# Varying a minibinder against a bacterial RidA family protein

The target was a bacterial RidA family protein: MEFERRNYPELPQPSGAFHHSVRSGNTLYIAGSTAGGTSAATGDIAAQAEAILDKFEHILKENGGTLANVVKVTSFVTDLREAPAAGEVRMKRFAGAFPASTQVQVAALGTPDLKIEIDAIAILPD

The starting design was a 76-residue minibinder: SSEPERALRELKELLAQVKGVVKEFMKENPDIEVEVDEDYGNVMVYIFTEDEDNPAVKKLASILKNIYKVDYLIVK

Predicted starting complex, target first:
Amino acid sequence: MEFERRNYPELPQPSGAFHHSVRSGNTLYIAGSTAGGTSAATGDIAAQAEAILDKFEHILKENGGTLANVVKVTSFVTDLREAPAAGEVRMKRFAGAFPASTQVQVAALGTPDLKIEIDAIAILPD
Amino acid sequence: SSEPERALRELKELLAQVKGVVKEFMKENPDIEVEVDEDYGNVMVYIFTEDEDNPAVKKLASILKNIYKVDYLIVK
Repeated sequence: MEFERRNYPELPQPSGAFHHSVRSGNTLYIAGSTAGGTSAATGDIAAQAEAILDKFEHILKENGGTLANVVKVTSFVTDLREAPAAGEVRMKRFAGAFPASTQVQVAALGTPDLKIEIDAIAILPD
Repeated sequence: SSEPERALRELKELLAQVKGVVKEFMKENPDIEVEVDEDYGNVMVYIFTEDEDNPAVKKLASILKNIYKVDYLIVK
């Protein structure tokens, strides 16, 4: 069993001991992502969600896929009062091709300005 | 229309119905904040209250669960 561990030069580089993605066959595991390292990092939760999904789109494109290939997400938000604004972004970007999902409220993310983090699993086309 | 397009349309219809119920609830209960969220194709309702035993909150929860078949969370 072989795994392709990959970082993408166009994205903010990980500061820790992980990669942007790990691929095994047609299954792509996308690391938990925030708006960190983007202009949205101090923005509202909707702007942060857009930035995260843009990162996912880039990673997926580099592997021959789209957001429609995402089958599972886990979302971490710091304030459920703000979550509906991110929900509108997700509804727009997935456009009915919705993954299986877990969303939870957490006490904090990597910095105080970060409001949402999402990880994803995708099944890529052959 | 495709299956994703149908799923999105049905989701938007359900969101509109649940938002209408929540708006009426908050009109009658102005001290209780309620938010309606889309969670990747599911409708979730967050009820912000310390008093989960409030009869109006229990009635809303019953409507959400039994009529609309949507999940809710009491957020303290």

All structures and binding outcomes described here were computed rather than measured.

## Candidate 1

The L8F, D37L, D39Y and V75L variant was predicted to bind far worse than the start, which remained the incumbent. Binder Asp37 had formed a salt bridge with target Arg90 and a hydrogen bond to target Gln103, neither of which a leucine side chain can supply. That loss may have mattered, but with four changes and no reliable pose, the cause was uncertain.

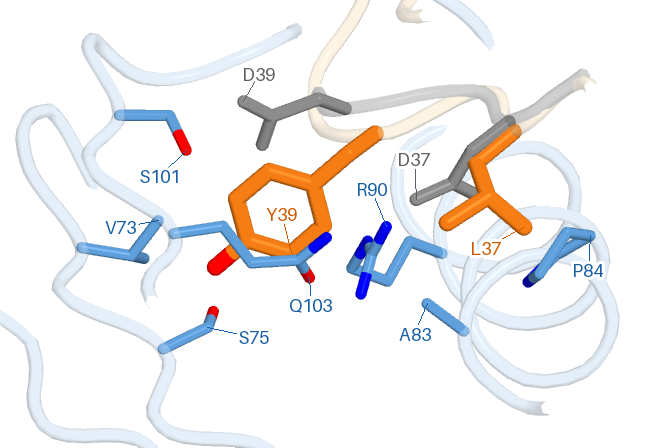
D37L and D39Y overlaid on the earlier pose near target Arg90, Ser101 and Gln103, with old side chains gray, new ones orange and target residues blue. Here and below, any dashes link polar atoms that lie close in one sampled model; only those that persist from model to model count as bonds in the text.

## Candidate 2

The P4E, K19N, E38D and F48I variant showed reduced predicted binding and was dropped. Binder Glu38, in a loop, had rested against target Gly87 and Met91, and binder Phe48 against target Leu80 and Arg81. Smaller side chains might have covered these surfaces less well, although the pose was too uncertain to tell.

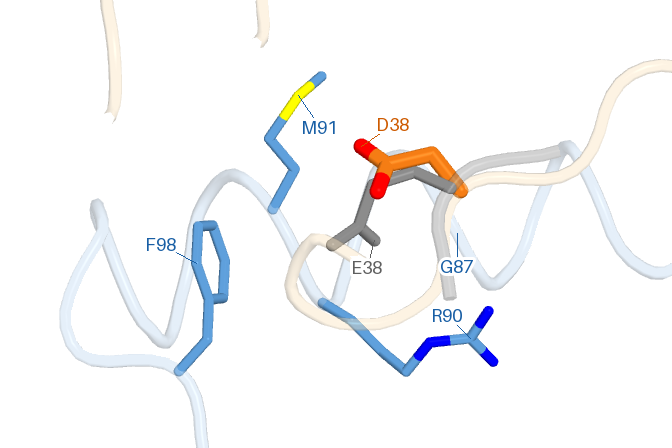
E38D overlaid on the earlier pose near target Gly87, Arg90 and Met91.

## Candidate 3

With V36Y, D37Y, D39Y and Y40F, predicted affinity fell far below the incumbent's. No dependable pose emerged. The changes removed the binder groups that had bonded to target Ser75, Arg90, Ser101 and Gln103, and may also have crowded a short stretch of strand and loop with rings.

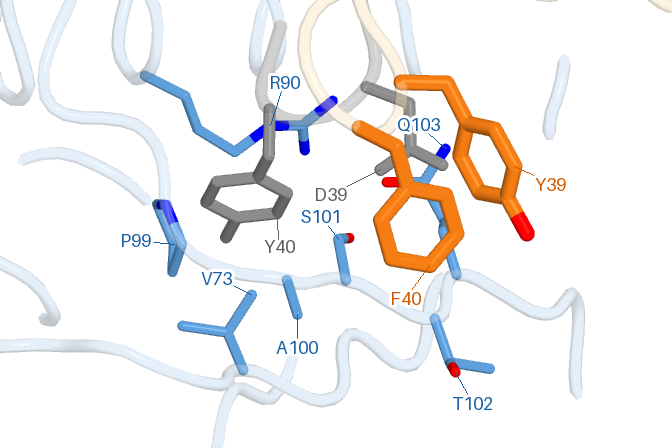
Y40F and D39Y overlaid on the earlier pose near target Arg90, Pro99 and Ser101.

## Candidate 4

The E38P variant had better predicted binding and became the incumbent. Binder Glu38 had touched target Gly87 and Met91 and made a backbone hydrogen bond with target Arg90, whereas proline lay against target Gly87 and Glu88. The salt bridge to Arg90 passed from binder Asp37 to Asp39, and Asp37 lost contact with target Ala83. Because proline restricts backbone rotation, it may have held the loop in a shape suited to the target helix.

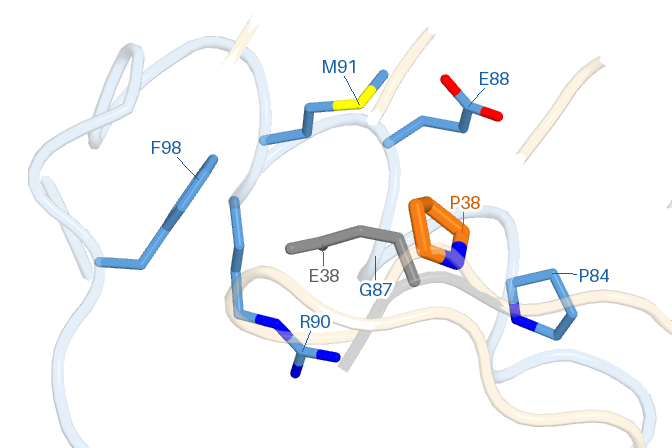
E38P beside target Gly87, Glu88, Arg90 and Met91.

## Candidate 5

The D37S variant was predicted to bind about as well as the incumbent and was not kept. On the binder's first strand, serine preserved the contact with target Pro84 and traded a hydrogen bond to target Gln103 for one to the backbone of target Ala83. One polar contact apparently compensated for the other.

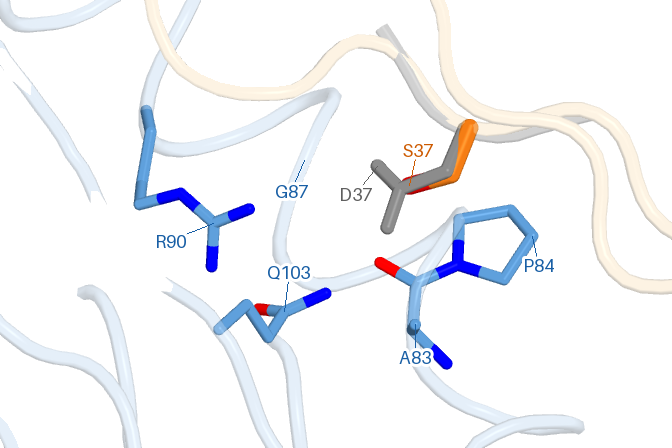
D37S beside target Ala83, Pro84 and Gln103.

## Candidate 6

The D37E and Y46H variant showed greatly reduced predicted binding. Binder Asp37 and Tyr46 had both hydrogen-bonded to target Gln103, with Tyr46 also touching target Leu80. A longer acid and a shorter ring could have spoiled this geometry, but the binder could not be placed reliably.

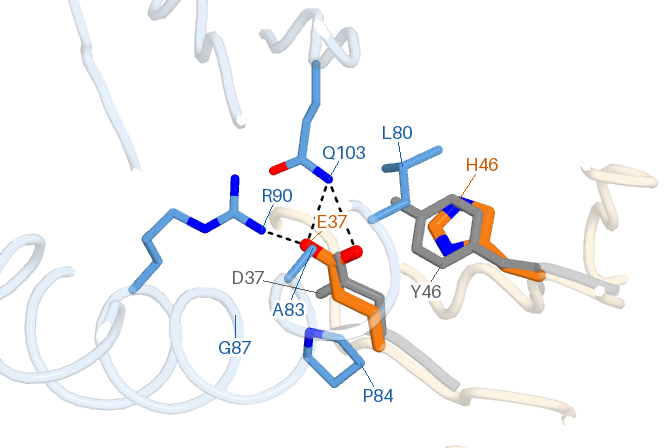
D37E and Y46H near target Leu80, Pro84 and Gln103.

## Candidate 7

With L11Y and V36L, computed affinity diminished sharply. Leu11, on the binder's first helix, had nestled against target Met91 and Phe98, while binder Val36 only grazed target Pro84. A larger, more polar tyrosine may have fitted that hydrophobic patch poorly, though no trustworthy pose confirmed this.

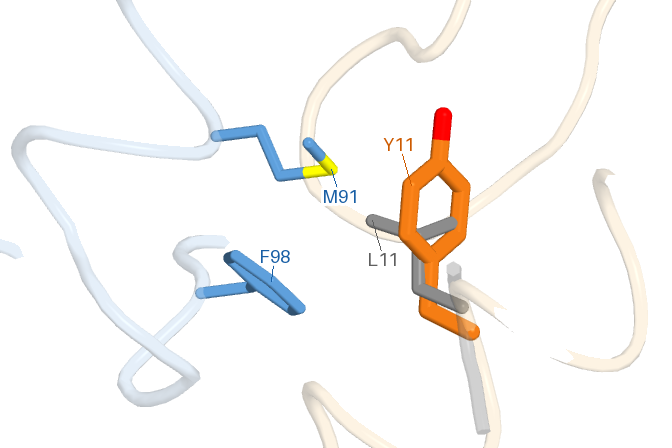
L11Y beside target Met91 and Phe98.

## Candidate 8

The E33D variant had essentially unchanged predicted binding, so the incumbent stayed. The shorter acid in this binder loop lost its packing against target Arg81 but kept the salt bridge, suggesting that charge mattered more than length.

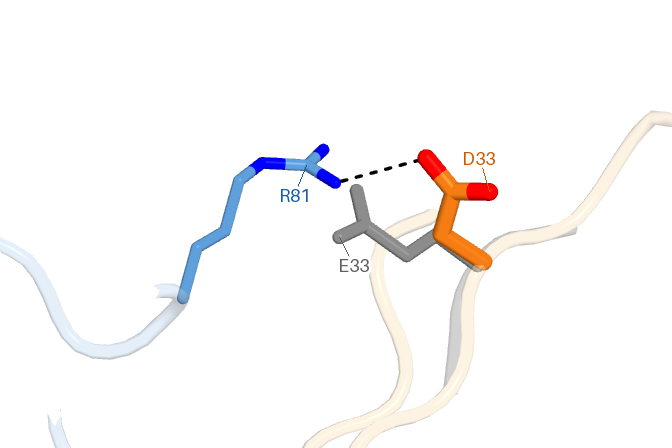
E33D beside target Arg81.

## Candidate 9

The P4L, L11V, K12F and Y40I variant was expected to bind far worse. Binder Pro4 had touched target Gly96 and Ala97, binder Leu11 and Lys12 had met target Met91, and binder Tyr40 had lain among target Val73, Arg90, Phe94, Pro99 and Ser101. With helix and loop altered together and the pose unresolved, no single change could be blamed.

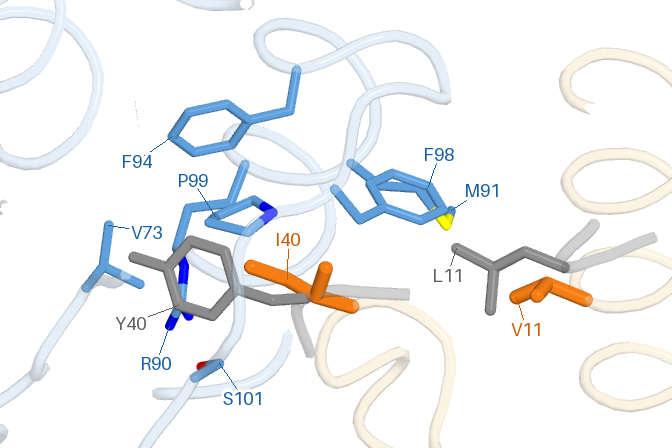
Y40I and L11V near target Arg90, Met91, Phe94 and Phe98.

## Candidate 10

The L8W and Y40W variant showed much weaker modelled binding. Binder Leu8 had fitted against target Met91 and Ala95, and binder Tyr40 had hydrogen-bonded to target Ser75 and Arg90. Tryptophan may have been too bulky at either site, although there was no credible pose to inspect.

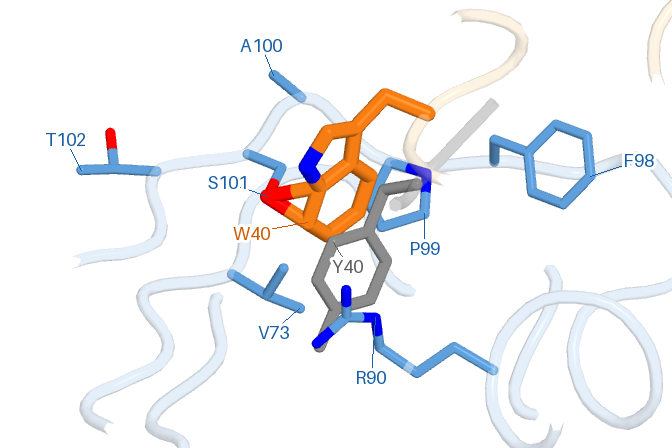
Y40W near target Val73, Arg90 and Pro99.

## Candidate 11

With K12F, V36F, D37Y and P38W, predicted affinity dropped steeply. The binder lost the favorable Pro38, along with the Asp37 carboxylate that had bonded to target Gln103. Its placement became uncertain, perhaps because consecutive aromatic residues could not fit against the target helix.

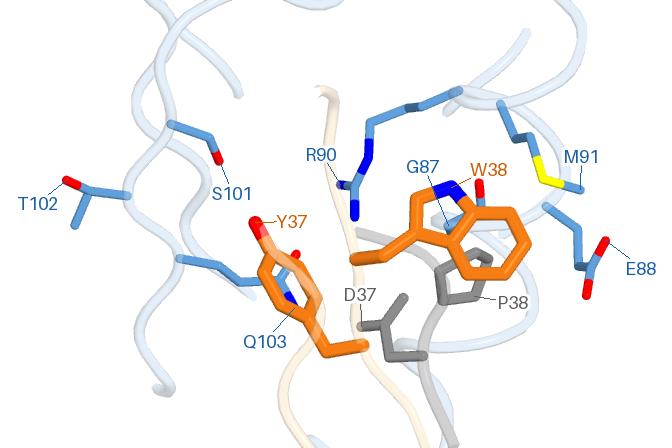
P38W and D37Y overlaid on the earlier pose near target Gly87, Glu88 and Gln103.

## Candidate 12

The L8F, D37G, Y40F and Y46T variant had far poorer predicted binding. As in candidate 6, both binder partners of target Gln103 were replaced and no convincing pose resulted. This hinted that the pair mattered, although the other changes could have contributed.

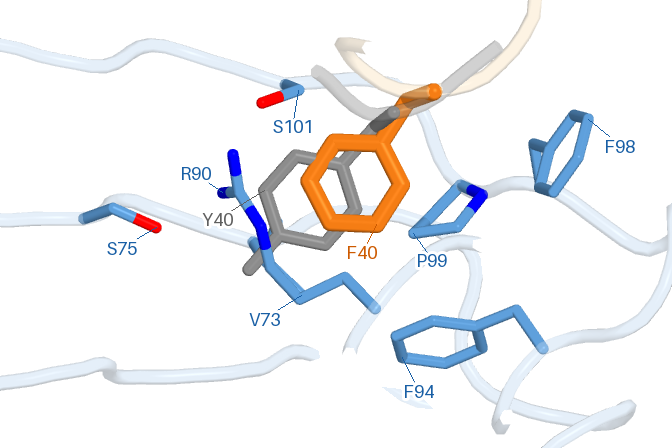
Y40F near target Ser75, Arg90 and Phe94.

## Candidate 13

The D39Q and Y40G variant was predicted to bind better and became the incumbent. Binder residue 39 exchanged its salt bridge with target Arg90 for packing against target Gln103. Binder Gly40 gave up the tyrosine's extensive contacts and merely brushed the target. These losses did not explain the gain; possibly glycine let the loop relax, but the two changes were not tested separately.

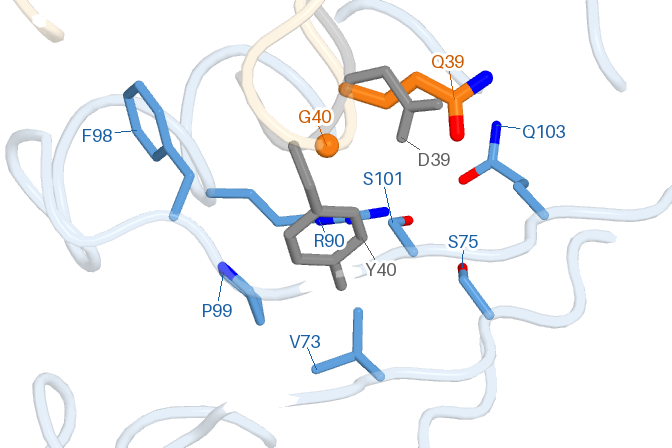
Y40G and D39Q near target Arg90, Pro99, Ser101 and Gln103.

## Candidate 14

The G40V variant showed reduced predicted binding, so glycine stayed. Valine added packing against target Arg90, Phe94, Phe98, Pro99 and Ser101, so the contacts alone would have suggested a gain. Its branched side chain may have restricted the binder loop at a cost that the packing did not repay.

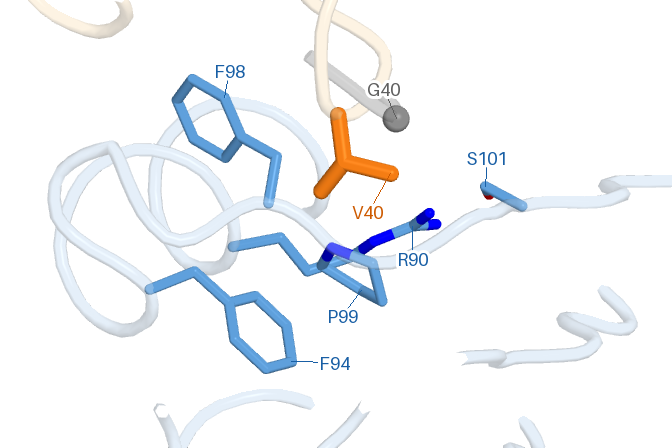
G40V beside target Arg90, Phe94, Phe98 and Pro99.

## Candidate 15

With E33D, now tried on the newer incumbent, predicted affinity was about the same, and the change was not kept. Binder Asp33 preserved both the packing and the salt bridge with target Arg81, again suggesting that either acid served.

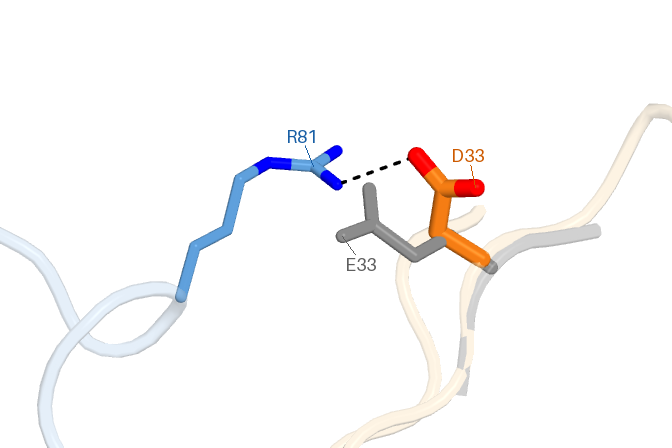
E33D next to target Arg81.

## Candidate 16

The M26E, E35Y, Q39E and S62L variant had better computed binding and became the incumbent. Tyr35, on the binder's first strand, lay against target Arg81, which the former glutamate had scarcely reached, while binder Glu33 lost its packing there. Binder Glu39 kept the contact with target Gln103 and added a hydrogen bond to target Ser101.

Aromatic rings pack well on arginine, and carboxylates readily accept hydrogen bonds from serine, so either change could have helped. Binder helix positions 26 and 62 made no lasting target contact, though indirect effects remained possible.

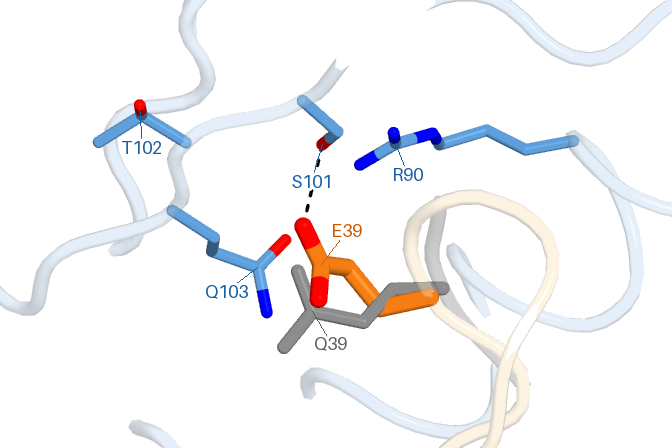
Q39E beside target Arg90, Ser101 and Gln103.

## Candidate 17

The G40L and F48D variant was predicted to bind worse and was set aside. Binder Leu40 gained packing against target Arg90, Phe94, Pro99 and Ser101. Binder Asp48 formed a salt bridge with target Arg81, but binder Glu33 lost its own. The bridge had thus only moved, and losing either the ring or glycine's flexibility may have caused the decline.

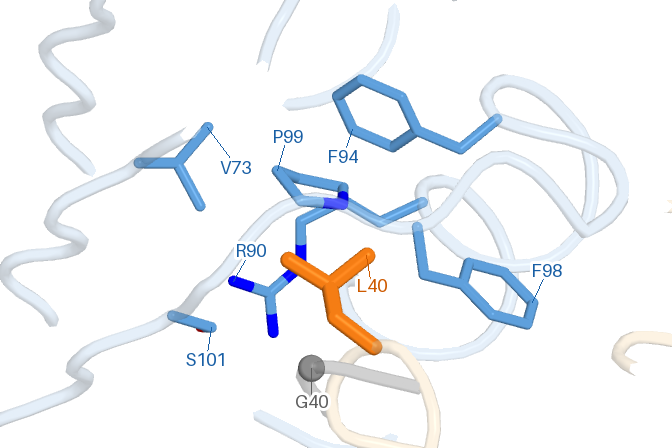
G40L beside target Arg90, Phe94, Pro99 and Ser101.

## The final design

Candidate 16 was the best overall, with far better predicted binding than the start. It carried M26E, E35Y, E38P, D39E, Y40G and S62L.

Its sequence was: SSEPERALRELKELLAQVKGVVKEFEKENPDIEVYVDPEGGNVMVYIFTEDEDNPAVKKLALILKNIYKVDYLIVK

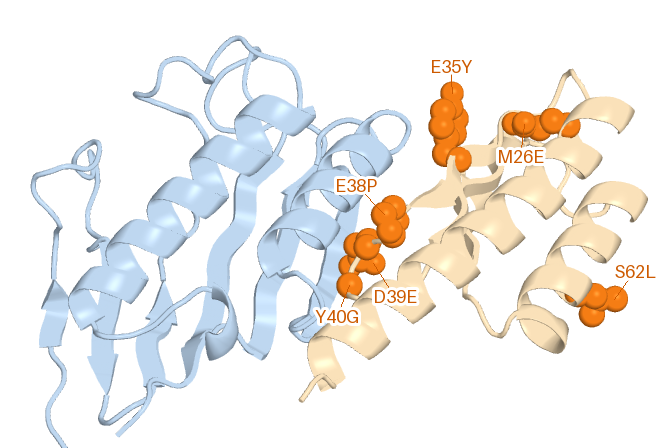
The final complex, with the target pale blue, the binder pale orange and side chains that differ from the start as orange spheres.

## What this target wants from a binder

The predictions favored a binder helix presenting Leu8, Leu11, Lys12 and Leu15 to target Met91 and its hydrophobic surroundings, with binder Lys19 pairing with target Glu88. Target Arg81 was best served by an acid at binder position 33 and aromatic rings at 35 and 48. A small polar residue at binder position 37, aspartate or serine, suited target Ala83 and Pro84, while binder Tyr46 reached target Leu80 and Gln103.

The clearest preferences, supported by single changes, lay in the binder loop: proline over glutamate at 38 and glycine over valine at 40. Between them, the better designs had glutamine or glutamate against target Gln103. The predictions disfavored combinations that loaded positions 36 to 39 with aromatic rings, replaced Leu8 or Leu11, or altered Asp37 and Tyr46 together. They also disfavored exchanging Gly40 for a branched hydrophobic residue, even when that added contacts.